Engineer: A glutamate on one of the target's helices sits amid the binder's polar side chains. The target is a bacterial EthD domain-containing protein, with this sequence: MNLIVLYPQPENVEKFESDYSTHKKLLHDKMNIPMDQKPYTITKFLSGPNGKPQYFQMFTMPFNSAEELEKALSSPAMQEVAADANRISSGGAPTILIGKSS

The starting nanobody, numbered sequentially like the target, is: QVQLQESGGGLEQPGGSLRLSCATSGVTSDLVQMGWYRQAPGKQRELVATFLLKNLLLYADFVEGRFTISRDNAKNTVYLQMNGLRPEDTAVYYCHASRNDEPLNERLDYWGQGTQVTVSS

In silico complex, binder last:
Amino acid sequence: MNLIVLYPQPENVEKFESDYSTHKKLLHDKMNIPMDQKPYTITKFLSGPNGKPQYFQMFTMPFNSAEELEKALSSPAMQEVAADANRISSGGAPTILIGKSS
Amino acid sequence: QVQLQESGGGLEQPGGSLRLSCATSGVTSDLVQMGWYRQAPGKQRELVATFLLKNLLLYADFVEGRFTISRDNAKNTVYLQMNGLRPEDTAVYYCHASRNDEPLNERLDYWGQGTQVTVSS
């Protein structure tokens, strides 16, 4: 079970990268993730055959069960993280998705 | 405060259908979660289906597309349509809601009394 966050193209890439670095520290703090662990992946989208992609970056965090994802995503800690994601996303609100890998 | 009242449980045959209803009352505008859990005898209570962060739908893996959660905001009611019922679906089904209490920075959970679903073997 995966939590996915898609960030639209930011107004200023350098500022977004700086803000996102701080955002990751907040995520680790609020979710009690040791700073030397990354139980998630970050994908930056490259230009393709159709030019600049709609999204700049994808965050993906796997959970072992629907119940674990439910507890995390409904928590006050994750709501603080979500609020910060909105604050730093100058190109518009991030898209939040839940998905299964096959 | 939120109050939850389930209805619609009963006895069914394998492959049958039931529709559960949960009437809600009280302050509901700031709920972060609204949905269904179940508990079989001797087992822990488990998530079935929920609305999360208003519009995200989350189903437990065991649902396998057989159940559908829906809501009618005008009636303050959440539904669980249960199709393709199996004997292992036999449990007490609880309506559940949650919110975050900002002063205490804690998740508050609200539970209904439960409605029994029994699927014959």
């Amino acid at each position: 079970m995966n939590l996915i966050v898609l960030y639209p193209q930011p107004e200023n890439v350098e500022k977004f990268e700086s803000d996102y670095s701080t955002h990751k520290k907040l995520l680790h703090d609020k979710m009690n993730i040791p700073m030397d662990q990354k139980p998630y992946t970050i994908t930056k989208f490259l230009s393709g055959p159709n030019g600049k992609p709609q999204y700049f970056q994808m965050f993906t965090m796997p959970f072992n069960s629907a119940e674990e994802l439910e507890k995390a995503l409904s928590s006050p800690a994750m709501q603080e993280v979500a609020a910060d994601a909105n604050r730093i996303s100058s190109g518009g609100a991030p898209t939040i998705l839940i998905g299964k890998s096959s | 405060q939120v109050q939850l009242q389930e209805s619609g449980g009963g006895l069914e045959q394998p492959g049958g259908s039931l529709r559960l209803s949960c009437a809600t009352s009280g302050v509901t505008s700031d709920l972060v979660q609204m949905g269904w859990y179940r508990q079989a005898p001797g087992k822990q209570r488990e998530l079935v289906a929920t609305f999360l962060l208003k519009n995200l739908l989350l189903y437990a893996d065991f649902v396998e597309g057989r159940f559908t959660i829906s809501r009618d905001n005008a009636k303050n009611t959440v539904y669980l349509q249960m199709n393709g019922l199996r004997p292992e679906d036999t449990a007490v089904y609880y309506c559940h809601a949650s919110r975050n209490d900002e002063p205490l920075n804690e998740r508050l959970d609200y539970w209904g009394q439960g409605t029994q679903v029994t699927v014959s073997s």

How do they meet?

Analyst: Every structure and binding effect here is computed, not measured. That glutamate, the target's Glu70, is held by the binder's Gln33, Tyr37 and Arg107. Binder CDR2 leucines cover a largely hydrophobic patch including target Leu73 and Ile98, while CDR3 reaches target Pro76 and Gln79. Each mutant is compared with the template, the best design so far, and all replacements are in the binder.

Engineer: What are p.Leu58Ile, p.Tyr59Leu, p.Glu106Tyr and p.Arg107Asn together likely to do to binding?

Analyst: Likely diminish it greatly, and no reliable pose emerges. In the template, CDR2's Leu58 rests on target Met1, Ala66 and Glu70, while CDR3's Arg107 forms a salt bridge with Glu70 and a hydrogen bond with Ser74. Short, neutral asparagine cannot supply that bridge, though the blame may be shared.

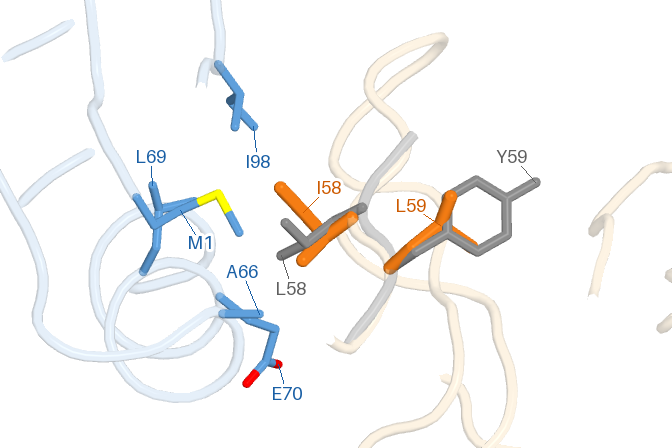
Replacements p.Leu58Ile and p.Tyr59Leu on the template's pose near target Met1, Ala66 and Glu70, with old side chains grey, new ones orange and target residues blue. Throughout, dashed lines are the polar contacts of just the one model drawn; some don't hold up in repeat predictions, and the text doesn't count them.

Engineer: Is p.Asn100Ile harmful or helpful to the complex?

Analyst: Very harmful on this template, the prediction says. Asn100 in CDR3 lies against target Pro76 and hydrogen-bonds to Gln79. Isoleucine's side chain cannot form that bond, which may matter here, but the mutant's placement is too uncertain to tell.

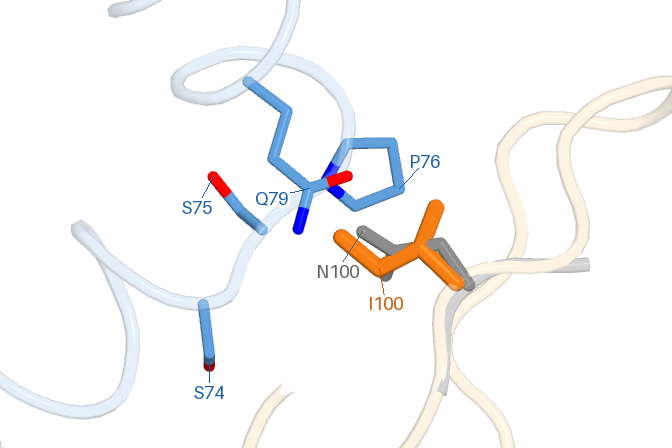
Replacement p.Asn100Ile on the template's pose, near target Pro76 and Gln79.

Engineer: Do p.Leu52Phe, p.Leu56Phe, p.Leu58Met and p.Asn100Ser favour binding or disfavour it?

Analyst: They are predicted to disfavour it strongly, leaving no trustworthy pose. Leu52 normally covers target Leu73 and Ser74, and Leu56 covers Ile98. The CDR2 replacements stay hydrophobic, so shape may be the trouble, or else the shortened side chain at 100.

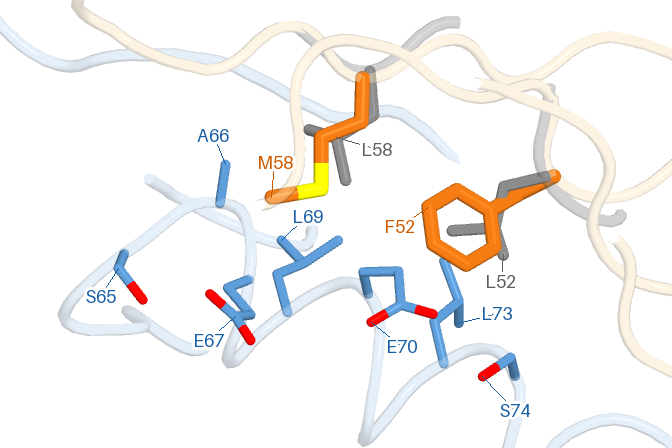
Replacements p.Leu58Met and p.Leu52Phe on the template's pose, near target Ala66, Glu70 and Leu73.

Engineer: Do p.Asn105Ile and p.Arg107Tyr make the association more or less stable?

Analyst: Less stable, as modelled, with the binder's position unresolved. Asn105 only grazes target Pro76 and Glu80. Tyrosine lacks the charge Arg107 offers to Glu70, making it the likelier cause.

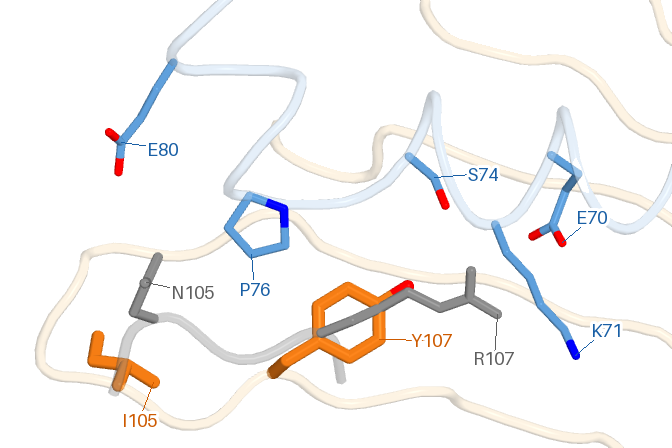
Replacements p.Arg107Tyr and p.Asn105Ile on the template's pose, near target Glu70, Ser74 and Pro76.

Engineer: How would you characterise the impact of p.Thr50Tyr, p.Leu53Pro, p.Leu58Trp and p.Asn100Arg on the bound state?

Analyst: The computed bound state is greatly destabilised, with no dependable pose. Large rings at 50 and 58 could crowd target Glu70, proline could bend CDR2 where Leu53 meets target Leu73, and arginine alters the Gln79 contact. These effects cannot be separated.

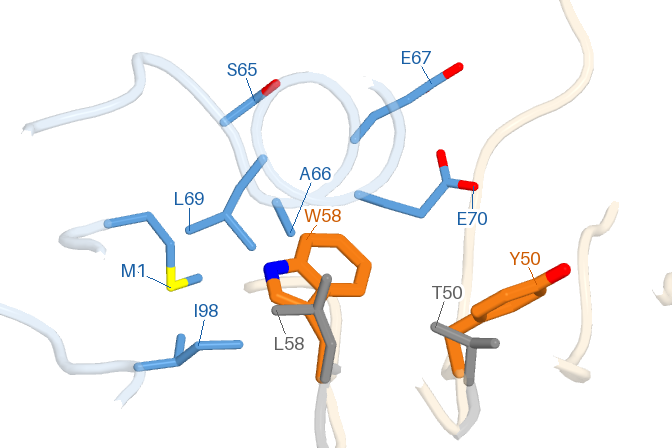
Replacements p.Leu58Trp and p.Thr50Tyr on the template's pose, near target Ala66 and Glu70.

Engineer: What's p.Gln33Ser likely to do to binding?

Analyst: Likely enhance it, so this mutant becomes the template. Gln33 in CDR1 both presses against target Glu70 and hydrogen-bonds to it; serine keeps just the bond. Framework Leu47 gives up its packing with Glu70 and gains a backbone hydrogen bond to target Glu67. A smaller donor perhaps lets the surfaces settle together better.

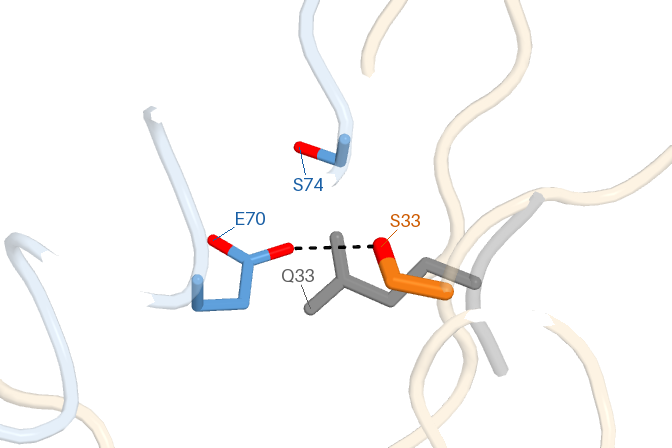
Replacement p.Gln33Ser, with target Glu70 and Ser74.

Engineer: Is p.Asn105Arg harmful or helpful?

Analyst: Neither; it is predicted to be roughly neutral, and Asn105 stays. Arginine trades packing against target Pro76 for a salt bridge to Glu80. Water competes for exposed charges, which may explain why the new pair brings no net gain.

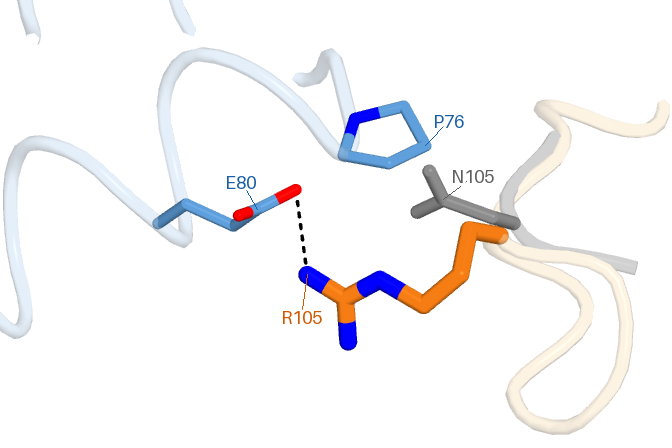
Replacement p.Asn105Arg, with target Pro76 and Glu80.

Engineer: Does p.Leu52Ser favour binding or disfavour it?

Analyst: Disfavours it, in the prediction. Leu52 now lies across target Glu70, Leu73 and Ser74, which serine merely brushes. The binder's Thr50 picks up contact with Glu70, but apparently cannot make up for the lost hydrophobic cover.

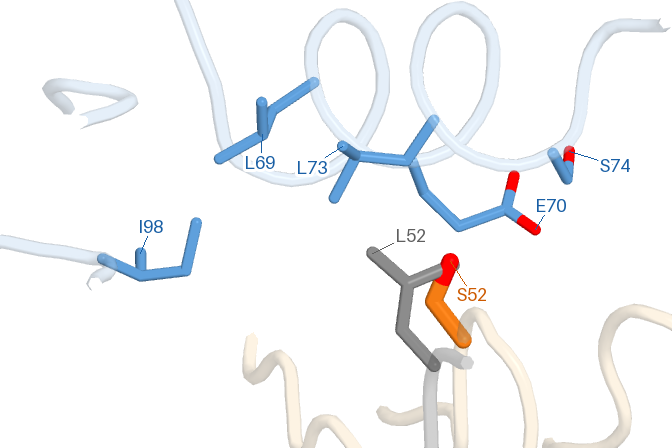
Replacement p.Leu52Ser, with target Glu70, Leu73 and Ser74.

Engineer: What happens to the association's stability with p.Leu52Gly, p.Leu58Ile, p.Tyr59Phe and p.Ser98Pro?

Analyst: It is expected to fall sharply, and no pose is convincing. Glycine removes the side chain at 52, while isoleucine reshapes Leu58, which here touches target Met1, Ala66, Leu69, Glu70 and Ile98. Tyr59 and Ser98 make little contact, though proline could distort CDR3.

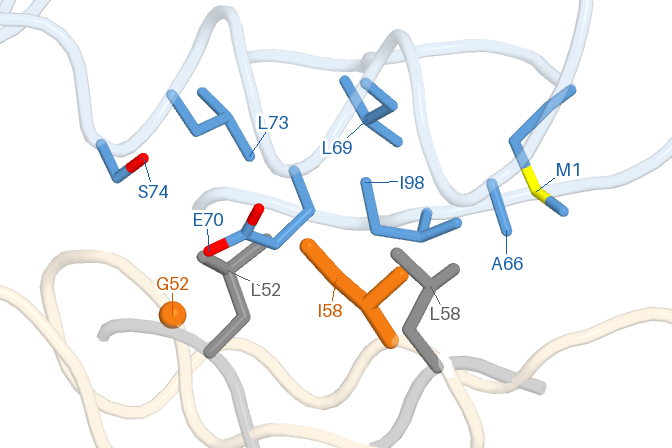
Replacements p.Leu58Ile and p.Leu52Gly, with target Leu69, Glu70, Leu73 and Ile98.

Engineer: How would you characterise the impact of p.Leu58Pro?

Analyst: The modelled bound state is severely destabilised, with no credible placement. This replacement comes alone, so position 58 itself matters. Proline lacks leucine's reach towards target Leu69 and Ile98 and removes a backbone hydrogen-bond donor, so both packing and local structure may suffer.

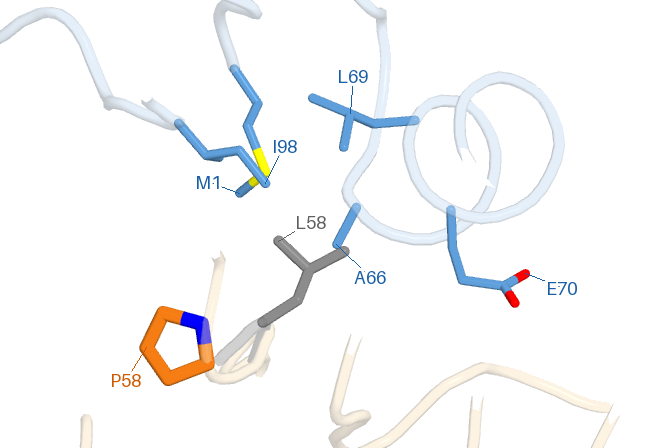
Replacement p.Leu58Pro on the template's pose, near target Ala66, Leu69 and Ile98.

Engineer: What are p.Ser33Arg, p.Tyr59Gln, p.Asn105Ile and p.Arg107Leu likely to do to binding?

Analyst: Likely diminish it greatly, and the pose is uncertain. Two partners of target Glu70 change: small Ser33 becomes bulky, and Arg107 loses its charge. An arginine at 33 does not appear to stand in for the one at 107, at least in this combination.

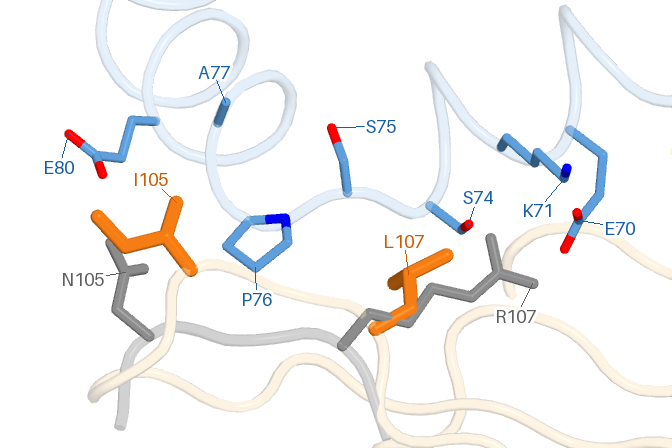
Replacements p.Arg107Leu and p.Asn105Ile on the template's pose, near target Glu70, Ser74 and Pro76.

Engineer: Is p.Glu106Ile harmful or helpful?

Analyst: Neither, by prediction, so the template stands. Both side chains only skim target Pro76, suggesting that this CDR3 position is too peripheral for its charge to matter much.

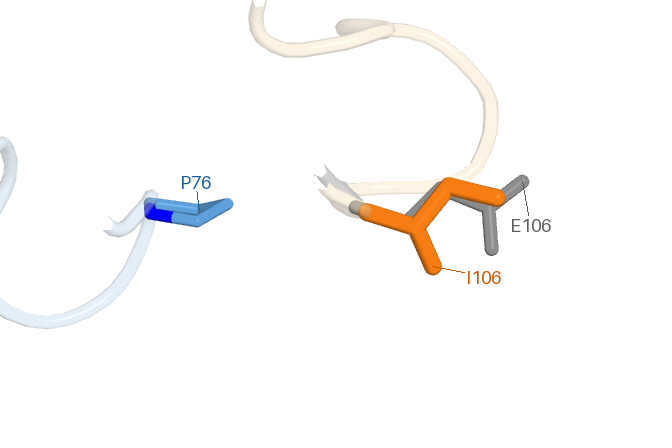
Replacement p.Glu106Ile, with target Pro76.

Engineer: Do p.Asn100Ile and p.Glu102Lys favour binding or disfavour it?

Analyst: They are predicted to favour it, and both enter the template. Asn100's hydrogen bonds to target Gln79 and the Ser74 backbone give way to isoleucine packing against Ser75, Pro76 and Gln79. The binder's Leu52 loses touch with Ser74, and neither residue at 102 makes lasting contact. The same isoleucine fares badly in the starting design, so its value seems to depend on Ser33, Lys102 or both; the contacts don't show how.

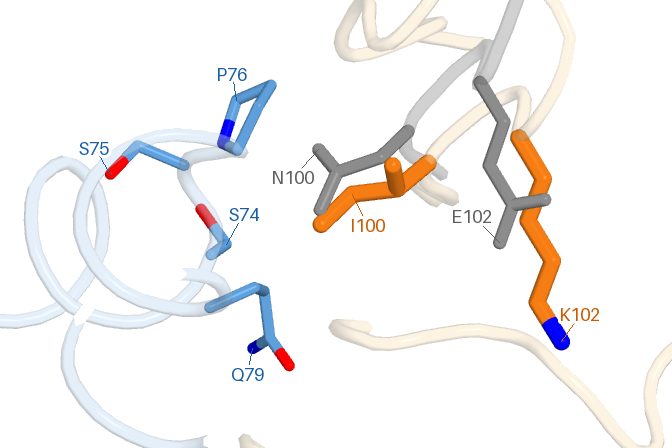
Replacements p.Asn100Ile and p.Glu102Lys, with target Ser75, Pro76 and Gln79.

Engineer: Do p.Leu52Asn and p.Asn105Ile make the association more or less stable?

Analyst: Less stable, as computed. Asn52 still meets target Leu73 but releases Glu70, which the binder's Thr50 takes up, and Leu58 slips off target Met1. Position 105 stays marginal. As with serine, a polar residue at 52 seems a poor partner for Leu73, though it isn't isolated here.

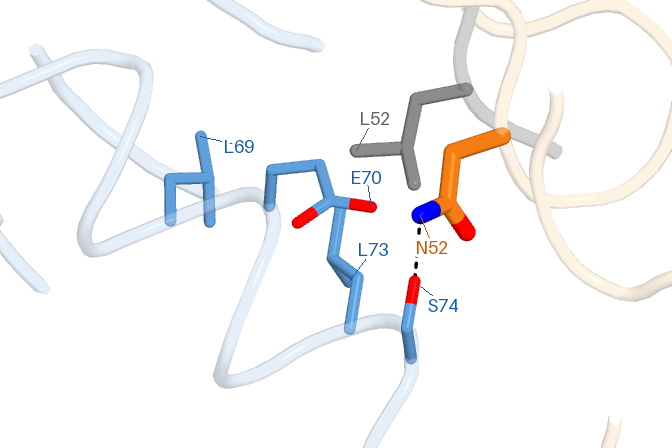
Replacement p.Leu52Asn, with target Glu70 and Leu73.

Engineer: How would you characterise the impact of p.Ser98Leu?

Analyst: The predicted bound state is destabilised. Ser98 in CDR3 hardly reaches target Glu70 and Ser74, whereas leucine packs against Ser74, and the binder's Asn105 gains contact with Pro76. That added contact doesn't explain the loss; possibly a greasy side chain sits badly beside the polar groups around Glu70.

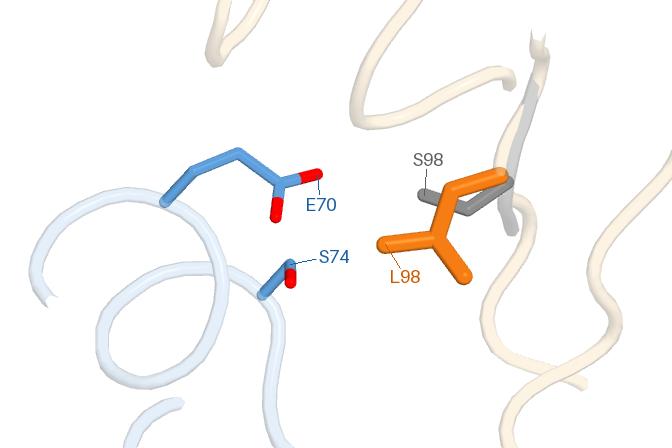
Replacement p.Ser98Leu, with target Glu70 and Ser74.

Engineer: What are p.Ser33Asn, p.Leu52Met, p.Leu53Phe and p.Leu58Lys likely to do to binding?

Analyst: Likely diminish it greatly, with no pose to rely on. Lysine brings a charge to where Leu58 covers target Leu69 and Ile98, a plausible cost. But the Glu70 hydrogen bond from 33 and the Leu73 packing from 52 and 53 may be disturbed too.

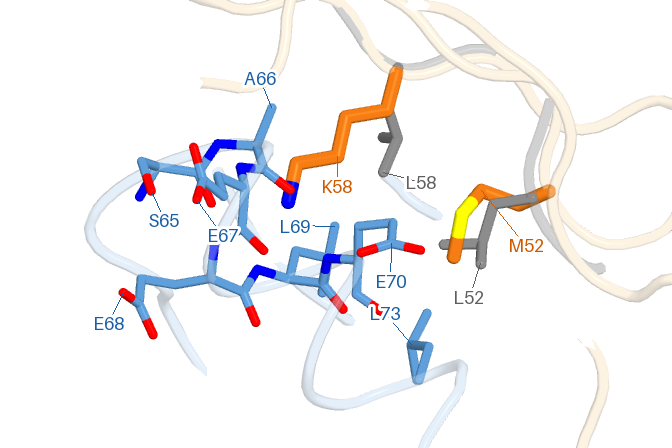
Replacements p.Leu58Lys and p.Leu52Met on the template's pose, near target Leu69, Glu70 and Leu73.

Engineer: Are p.Leu52Val, p.Leu53Trp, p.Asn55Asp and p.Glu106Ile harmful or helpful?

Analyst: Helpful, the prediction says, and all are carried forward. Leu53 touches only target Leu73; tryptophan also reaches Met78, Ala82 and Ile96 and hydrogen-bonds to the Leu73 backbone. Val52 keeps leucine's contacts with Glu70 and Leu73, while 55 and 106 contribute little or no contact. The binder's Thr50 gains Glu70 and Leu58 loses Met1. The indole ring, with its broad face and donor nitrogen, is the likeliest contributor, but no mutant isolates it.

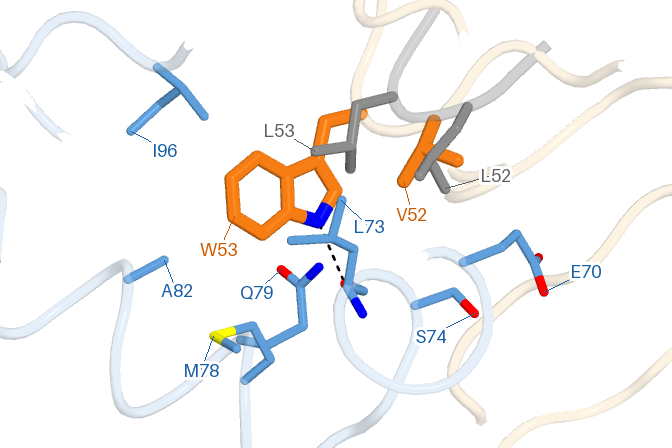
Replacements p.Leu53Trp and p.Leu52Val, with target Leu73, Met78, Ala82 and Ile96.

Engineer: Do p.Val52Leu, p.Leu57Pro, p.Ile100Leu and p.Lys102Arg favour binding or disfavour it?

Analyst: They disfavour it, as modelled. Leu52 swaps target Glu70 for Ser74, and the binder's Trp53 loses Met78. Leu100 keeps isoleucine's partners, Arg102 just grazes Gln79, and position 57 has no stable contact either way. The larger residue at 52 or the proline might shift CDR2 and unseat the tryptophan.

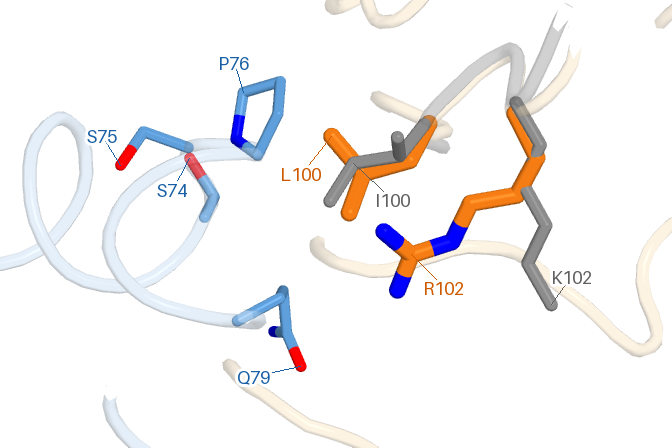
Replacements p.Ile100Leu and p.Lys102Arg, with target Ser75, Pro76 and Gln79.

Engineer: Which design comes out best?

Analyst: The one carrying p.Gln33Ser, p.Leu52Val, p.Leu53Trp, p.Asn55Asp, p.Asn100Ile, p.Glu102Lys and p.Glu106Ile. It is predicted to be far better than the start, although confidence in its interface is moderate. Its sequence is: QVQLQESGGGLEQPGGSLRLSCATSGVTSDLVSMGWYRQAPGKQRELVATFVWKDLLLYADFVEGRFTISRDNAKNTVYLQMNGLRPEDTAVYYCHASRIDKPLNIRLDYWGQGTQVTVSS

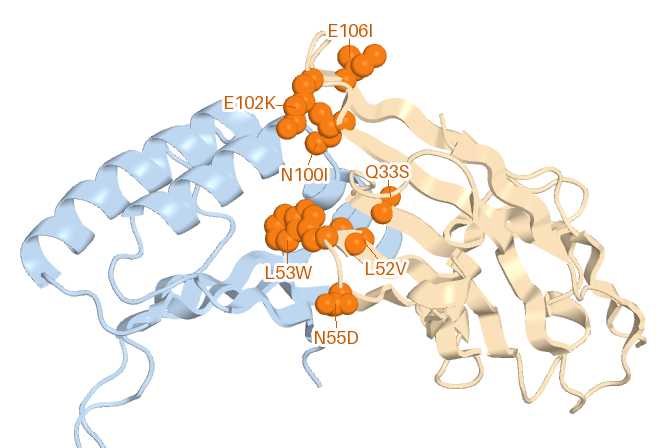
The final complex, with the target pale blue, the binder pale orange and side chains that differ from the start as orange spheres.

Engineer: So what does this target want from a binder?

Analyst: The predictions favour polar partners around target Glu70: a small donor at binder position 33, Tyr37, and the positive Arg107, which is only ever replaced in combinations, all of them poor. Beside these, they favour hydrophobic cover: Val52 on target Leu73, Trp53 extending to Met78, Ala82 and Ile96, and leucines at 56 and 58 against Ile98. Ile100 suits target Pro76 and Gln79, but is only seen to do so alongside Ser33 and Lys102. The binder's framework adds Leu47 against target Ala66 and Glu67, and Asp61 paired with target Lys100.

They argue against polar residues at binder position 52, leucine at 98 and proline at 58, where every mutant lacking the leucine fares badly. An extra salt bridge from 105 or a hydrophobic residue at 106 is expected to add little by itself.